# Minibinder design against a bacterial nucleotidyltransferase domain-containing protein

The target was a bacterial nucleotidyltransferase domain-containing protein, or possibly one domain of it.

Target sequence: MNIDELKKRLQPVFKKHNIEKVILFGSFARGEASRRSDIDLILVQNTKLRFLDRYDDVLPSFSRALPEWDVDLLIYTPAELKKISNRHFIRQALKEGKVLYESQ

Starting binder sequence: RNRLEVRAEIIEFLRKHPDLSIEDSVERLRTEHGFSASELTFFLEFIAQYELVENGSGDDEERRAIVRAAAEVLQ

Co-folded model of the target and the binder:
């Protein structure tokens, strides 16, 4: 799995779920992934759903698009990401991450 | 069980217990729901982010302290 193939598989999912931005981080973003590595994503979703309800919406689509991979998702609204962007975990993910998708 | 199944069960647990602290949630998932320490360690950041978003803790230092305390429960 390379990043271009990952983008192609996930494009329909991003559109279906009003995802505005996707940041790939972790071992895939660093070029250190093995076949046992998770795919780590931060999703910025424009939604009014509560935090856990976003996962019910999104997880089945990811499972169908990437059935051979474990995917670790963190889903934030734009306002939430801005509010937490100074936090160590989020700063590191944003620093090492690659923008996989951005609408507009 | 795979990580997708573990995540689904963790989400269900968190919905049932919206008022539990991250430490109490981790302890109950470990002792009452049979999750291994490694399964919970893998999802600890997810659980911590749920706590911050839903319960309004805003302080990154407080989040890190809570995550460290929960990680010690898993030892």
């Amino acid at each position: 799995m390379n990043i271009d193939e990952l983008k192609k598989r996930l494009q329909p999912v991003f559109k279906k779920h009003n995802i505005e931005k996707v940041i790939l981080f972790g071992s895939f973003a660093r070029g250190e992934a093995s076949r046992r590595s998770d795919i780590d994503l931060i999703l910025v979703q424009n939604t009014k759903l509560r935090f856990l309800d976003r996962y019910d919406d999104v997880l089945p689509s990811f499972s169908r698009a990437l059935p051979e991979w474990d995917v670790d998702l963190l889903i934030y609204t734009p306002a939430e990401l801005k509010k937490i962007s100074n936090r160590h975990f989020i700063r590191q993910a944003l620093k090492e991450g690659k923008v996989l998708y951005e609408s507009q | 069980r795979n990580r997708l199944e573990v995540r689904a069960e963790i989400i269900e647990f968190l919905r049932k217990h919206p008022d539990l602290s991250i430490e109490d949630s981790v302890e109950r998932l470990r002792t009452e729901h049979g999750f291994s320490a490694s399964e919970l360690t893998f999802f600890l950041e997810f659980i911590a982010q749920y706590e911050l978003v839903e319960n309004g803790s805003g302080d990154d230092e407080e989040r890190r302290a809570i995550v460290r305390a929960a990680a010690e429960v898993l030892q």

None of these binders was made or assayed, so every structure and outcome here is a prediction.

## 1. R3I, R7S and F46Y

These swaps in the starting binder were predicted to be strongly deleterious, and were not kept. On helix 1, R3 and R7 had formed salt bridges with target D38 and D72, respectively. On helix 3, F46 had rested against target F51, L52 and Y55. The variant could not be placed reliably, perhaps because it both removed charge pairs and brought a hydroxyl to a hydrophobic patch.

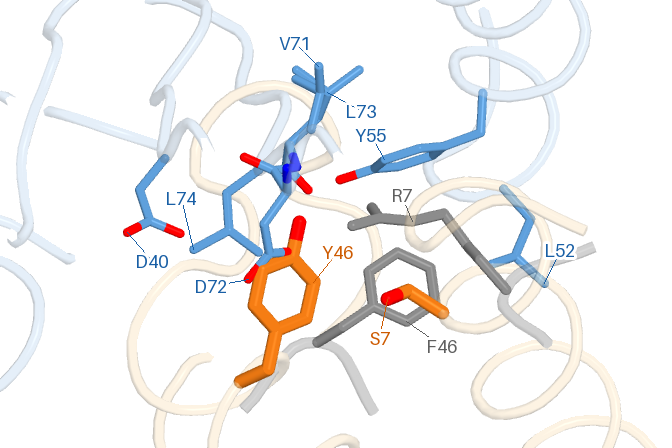
F46Y and R7S overlaid on the earlier pose near target L52, Y55 and D72, with old side chains gray, new ones orange and target residues blue. Dashes in these pictures mark polar contacts in a single prediction; a bond that most other predictions lack is treated as absent in the text.

## 2. F42I, E45R and F46L

By the model, this variant was less likely to bind, and its position on the target was uncertain. Binder F42 had lain against target D72, while E45 had no regular partner. Leucine at 46 may have covered target F51, L52 and Y55 less well than the ring did, though its effect was not isolated.

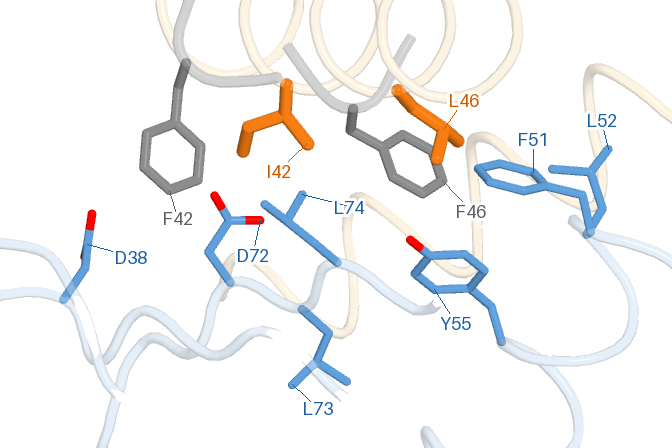
F46L and F42I near target F51, L52, Y55 and D72.

## 3. L4Q, V53R and D60N

This set was computed to be highly unfavorable. Binder L4 had touched target S63, V53 had nestled against target F51, Y76 and E80, and D60 had hydrogen-bonded to the backbone of target H88. No dependable binding geometry emerged. Putting polar side chains in place of the hydrophobic ones at 4 and 53 was a plausible cause.

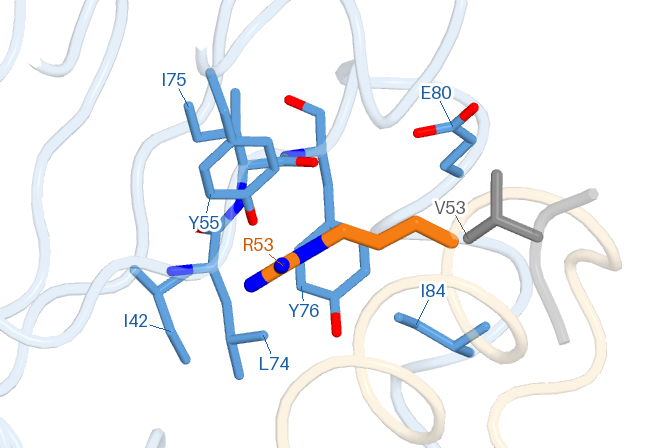
V53R overlaid on the earlier pose near target Y76, E80 and I84.

## 4. E45I and E54D

The pair was predicted to be deleterious. Binder E54, in the loop after helix 3, had formed a salt bridge with target R50 and leaned on target F51. Aspartate kept the charge but only grazed target K83, suggesting that it was too short to reach R50. Binder position 45 still had no partner, and a new contact between V53 and target I84 did not compensate.

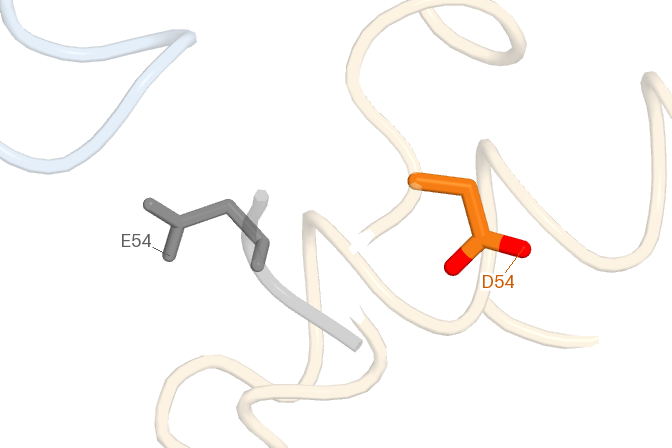
E54D with the old binder overlaid on the new pose, and no target residue near enough to draw.

## 5. Y50N, S57E and R64E

The model made this variant much less likely to bind and found no trustworthy placement for it. Binder Y50 had covered target F51 and L52, whereas S57 only brushed target R87 and R64 had no lasting contact. Trading an aromatic ring for a small amide on that hydrophobic surface was the likeliest explanation.

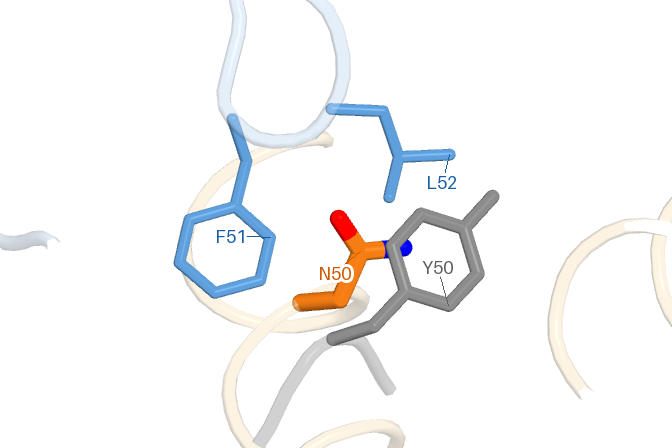
Y50N beside target F51 and L52.

## 6. R7L and Q49E

Together these swaps were predicted to be beneficial, and the variant replaced the start as the working design. Binder L7 gave up arginine's salt bridge to target D72 and hydrogen bond to the target L73 backbone, but kept touching target L59 and added Y55. Binder E49 retained glutamine's contact with target L74 and hydrogen bond to Y76, while its charge allowed a salt bridge with target R87. Either the hydrophobic fit or the new charge pair could have supplied the gain.

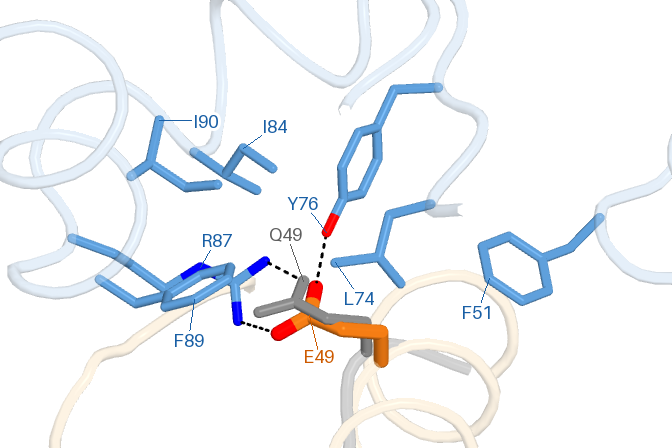
Q49E among target L74, Y76 and R87.

## 7. L4K, Y50F, E54P and D60E

The combination was computed to be very unfavorable, with no credible pose. In the working design, L4 sat among target F62, S63, V71 and L73, a largely nonpolar site that probably suited lysine poorly. Proline also removed the charge that binder E54 had offered target R50. Y50F, beside target F51 and L52, and D60E, beside target R87 and H88, were milder changes whose effects could not be separated.

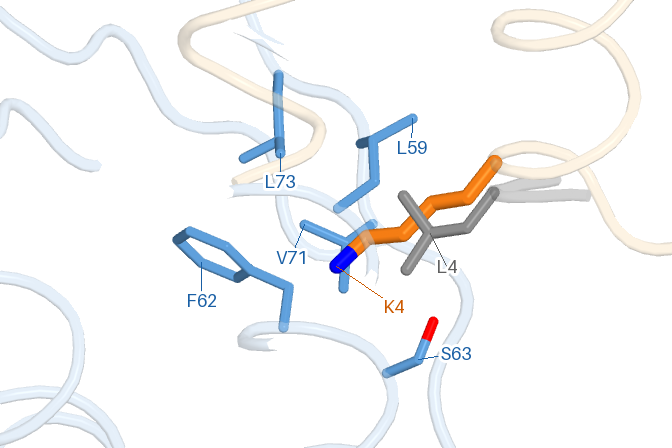
L4K overlaid on the earlier pose near target F62, V71 and L73.

## 8. N2L, E49I and G58Y

This variant was less likely to bind, by the model. Binder I49 made nonpolar contacts with target F51, Y76, I84 and I90, but lost glutamate's hydrogen bond to Y76 and salt bridge to R87. Binder Y58 hydrogen-bonded to target R87, as the glycine backbone had, and position 2 still only skimmed target D70. The salt bridge from binder E54 to target R50 also disappeared. Added hydrophobic contact apparently did not repay the polar losses.

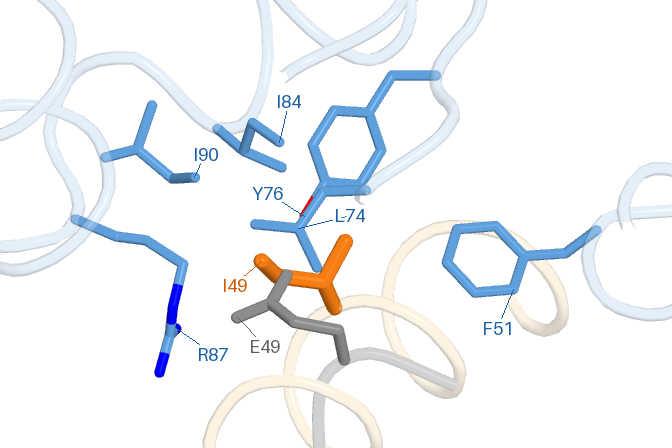
E49I among target F51, Y76, I84, R87 and I90.

## 9. I11L and D60M

These swaps were predicted to be neutral and were not carried forward. Binder L11 kept isoleucine's contact with target Y55 but exchanged target L52 for D56. M60 let go of target R87 and H88, suggesting that the aspartate's contacts were dispensable. Elsewhere, binder R15 lost its bonds to target L52 and D53, while E49 gained contact with target F51 and Y76, so the changes may have balanced.

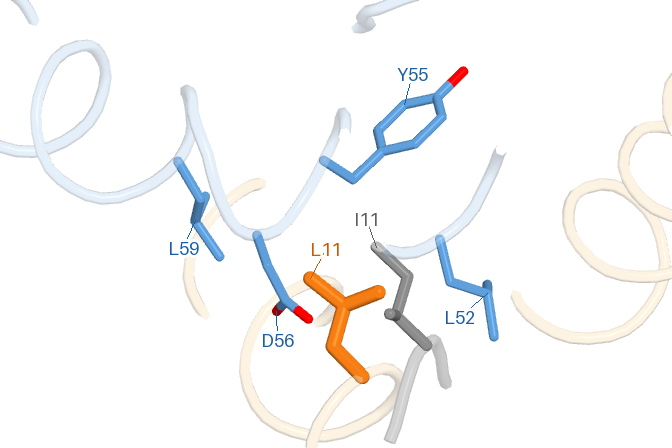
I11L near target L52, Y55 and D56.

## 10. F42R, E45H, E51Y and A69I

The model computed this set to be favorable, and it became the working design. None of the replaced binder residues had been in sustained contact with the target, including F42 by this stage. Afterward, only H45 came close, lightly touching target F89. The contacts did not explain the gain.

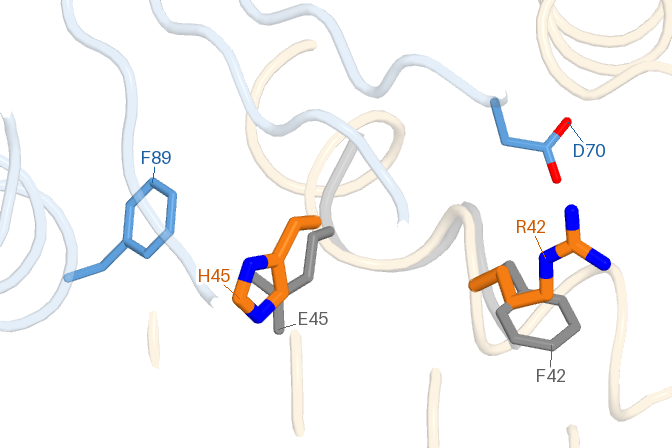
E45H and F42R with target D70 and F89.

## 11. I47L and R63A

The predicted effect was neutral, so the working design stayed. On helix 4, binder R63 had lain against target R87 and F89, with its positive charge close to that of R87. Alanine removed the likely repulsion and still touched R87, but no longer F89. Binder position 47 remained off the interface. F46 gained contact with target L74, while G58 lost its backbone hydrogen bond to target R87.

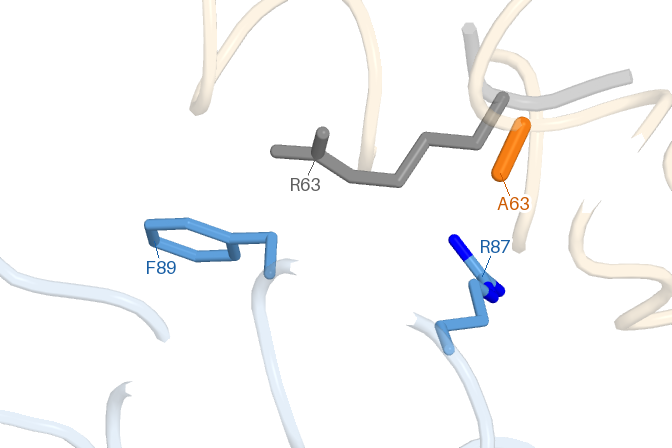
R63A beside target R87 and F89.

## 12. E9I, R63A and I66V

This variant was more likely to bind, by the model, and all three swaps were carried forward. Binder A63 again touched target R87 without a competing charge. The loop's backbone hydrogen bond changed from binder G58 with target R87 to binder G56 with target K83. Binder positions 9 and 66 did not engage the target before or after. Since R63A had also appeared in a neutral variant, charge relief alone could not be credited.

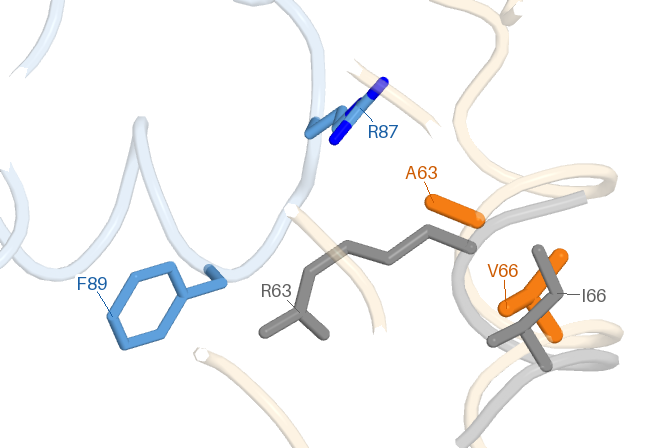
R63A and I66V with target R87 and F89.

## 13. L4G, L14I, E54R and D59L

These swaps were predicted to be severely deleterious. Glycine at binder position 4 abandoned target F62, V71 and L73, and could also have loosened helix 1. R54 lost glutamate's salt bridge to target R50. Binder position 14 still touched target L52 and position 59 still grazed target R87, which pointed to 4 and 54 as the likelier causes.

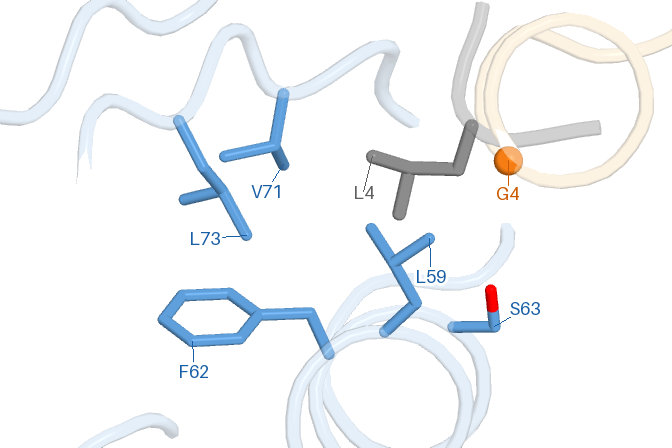
L4G near target F62, V71 and L73.

## 14. I11N and V53F

The pair was computed to be unfavorable. Binder N11 stayed against target L52 and hydrogen-bonded to its backbone, but lost isoleucine's contact with target Y55. The larger F53 reached only valine's partners, target F51 and E80. Binder F46 also parted from target L52, and E54 from target R50. Poorer hydrophobic cover and the lost salt bridge may have outweighed the new hydrogen bond.

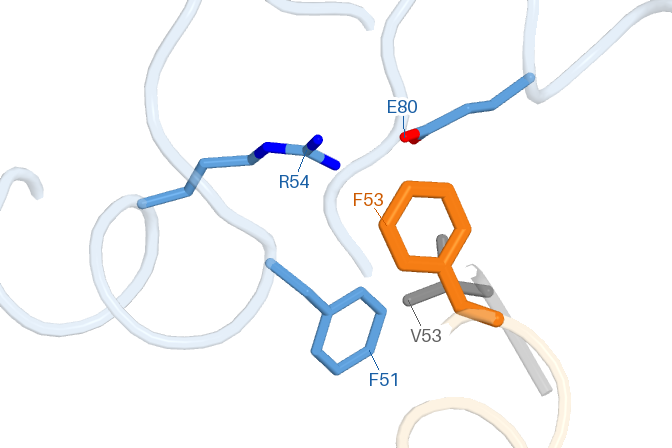
V53F near target F51, R54 and E80.

## 15. S36T, A48I and L52A

The model rated this variant less likely to bind. Binder T36 stayed clear of the target, I48 came to brush target R87, and A52 brushed it as leucine had. Binder E54 gained contacts with target F51, but the backbone hydrogen bonds from R3 to target D70 and G56 to target K83 were lost. The cost appeared to be indirect.

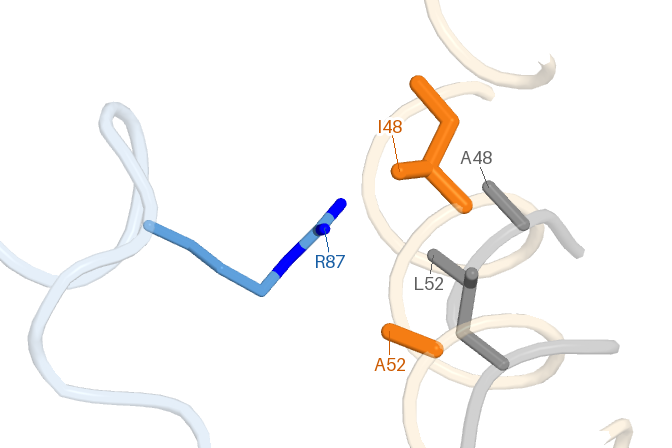
L52A and A48I near target R87.

## 16. F35L, I47L and A48I

This set was predicted to be strongly deleterious, although none of these binder positions held onto the target before or after. On helix 1, R3 lost contacts with target D70 and D72, and L4 with target F62. Altered packing within the binder may have displaced that helix. I47L had been tolerated in variant 11, making the other swaps or the combination more suspect.

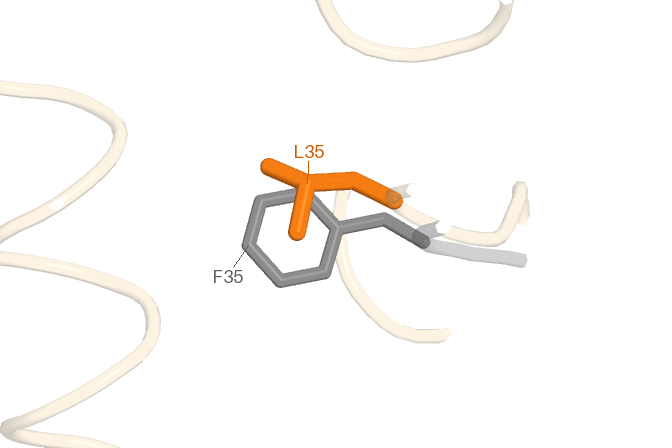
F35L, with no target residue within drawing range.

## 17. I10Q, H33Y and N55G

These swaps were computed to be unfavorable, and all lay outside the interface. Binder R42 gained salt bridges with target D40 and D72, but G56 lost its hold on target K83, and D60 on target R87 and H88. Binder E12 also came near the like-charged target D56. How the swaps caused these shifts was unclear.

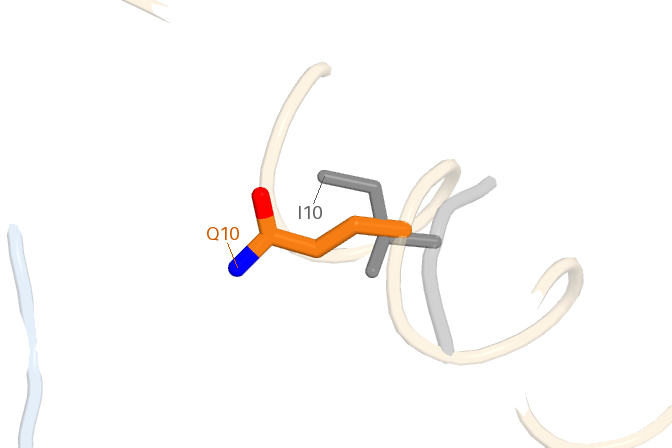
I10Q, with no target residue close enough to show.

## 18. E12R and A48I

By the model, the pair made binding less likely. Neither binder position had a consistent partner before or after. R3 lost its backbone hydrogen bond to target D70, and E49 lost close packing with target Y76. Every variant containing A48I had lost that R3 bond, hinting that bulk at 48 disturbed the binder's fit, though the swap was never tried alone.

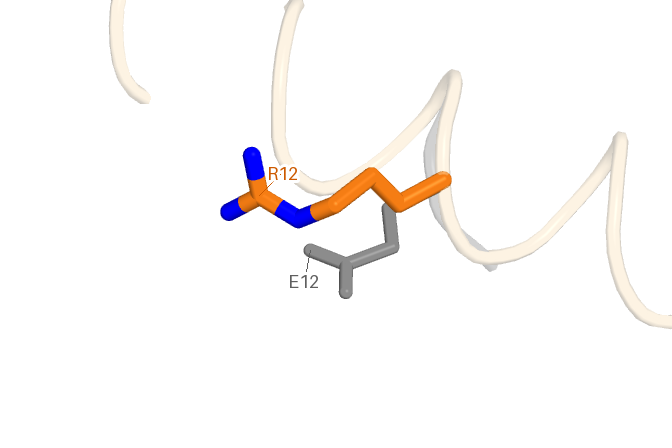
E12R, with no target residue near enough to appear.

## 19. F46Y and G58D

This variant was predicted to be highly deleterious and was not kept. Binder Y46 hydrogen-bonded to target Y55 and the I75 backbone, but left target L52. D58 formed a salt bridge with target R87, which glycine had only skimmed. However, the binder shifted on the target, separating L14 from target L52 and E49 from target Y76. The new polar bonds seemed to come at the expense of the established fit.

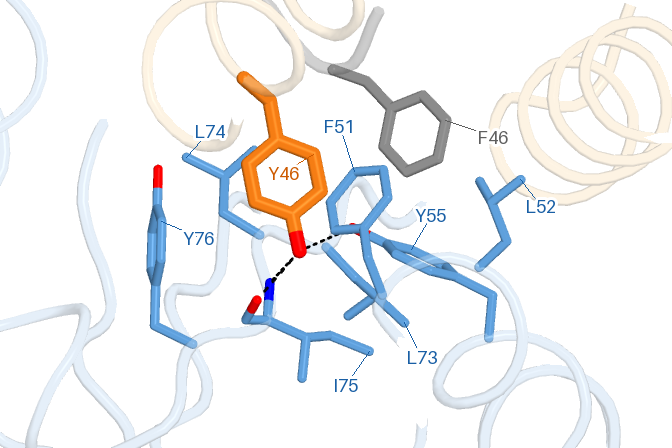
F46Y among target F51, L52, Y55, I75 and Y76.

## Final design and target preferences

Variant 12 was the best overall, with a confidently modelled interface, and was predicted to be far more likely to bind than the start. It carried R7L, E9I, F42R, E45H, Q49E, E51Y, R63A, I66V and A69I.

Final sequence: RNRLEVLAIIIEFLRKHPDLSIEDSVERLRTEHGFSASELTRFLHFIAEYYLVENGSGDDEEARAVVRIAAEVLQ

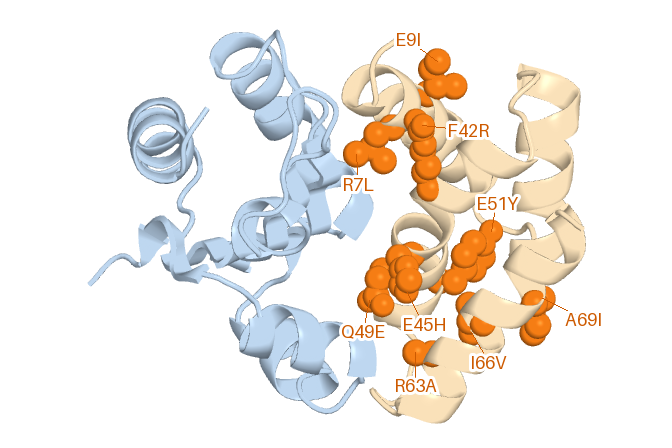
The final complex, with the target pale blue, the binder pale orange and side chains that differ from the start as orange spheres.

The predictions favored a hydrophobic center ringed by matched charges, though swaps always came in groups, so each preference was an inference. Aliphatic binder residues L7, I11 and L14 and aromatic F46 and Y50 covered target F51, L52, Y55 and L59. Binder L4 filled the patch at target F62, V71 and L73, while the compact V53 met target F51 and E80.

Around the edge, the model favored glutamate at binder position 49 for target Y76 and R87, and glutamate at 54 to reach target R50. Binder R3 paired with target D38 and D72, and R15 with target D53 and D56. Alanine sufficed at binder position 63, and D60 appeared replaceable in one variant.

The predictions argued against polar residues or glycine at binder position 4, replacing F46 or Y50, shortening or reversing the charge at 54, and adding bulk at 48 or 58. New bonds did not help when established contacts were lost, and even swaps away from the interface could change the predicted fit.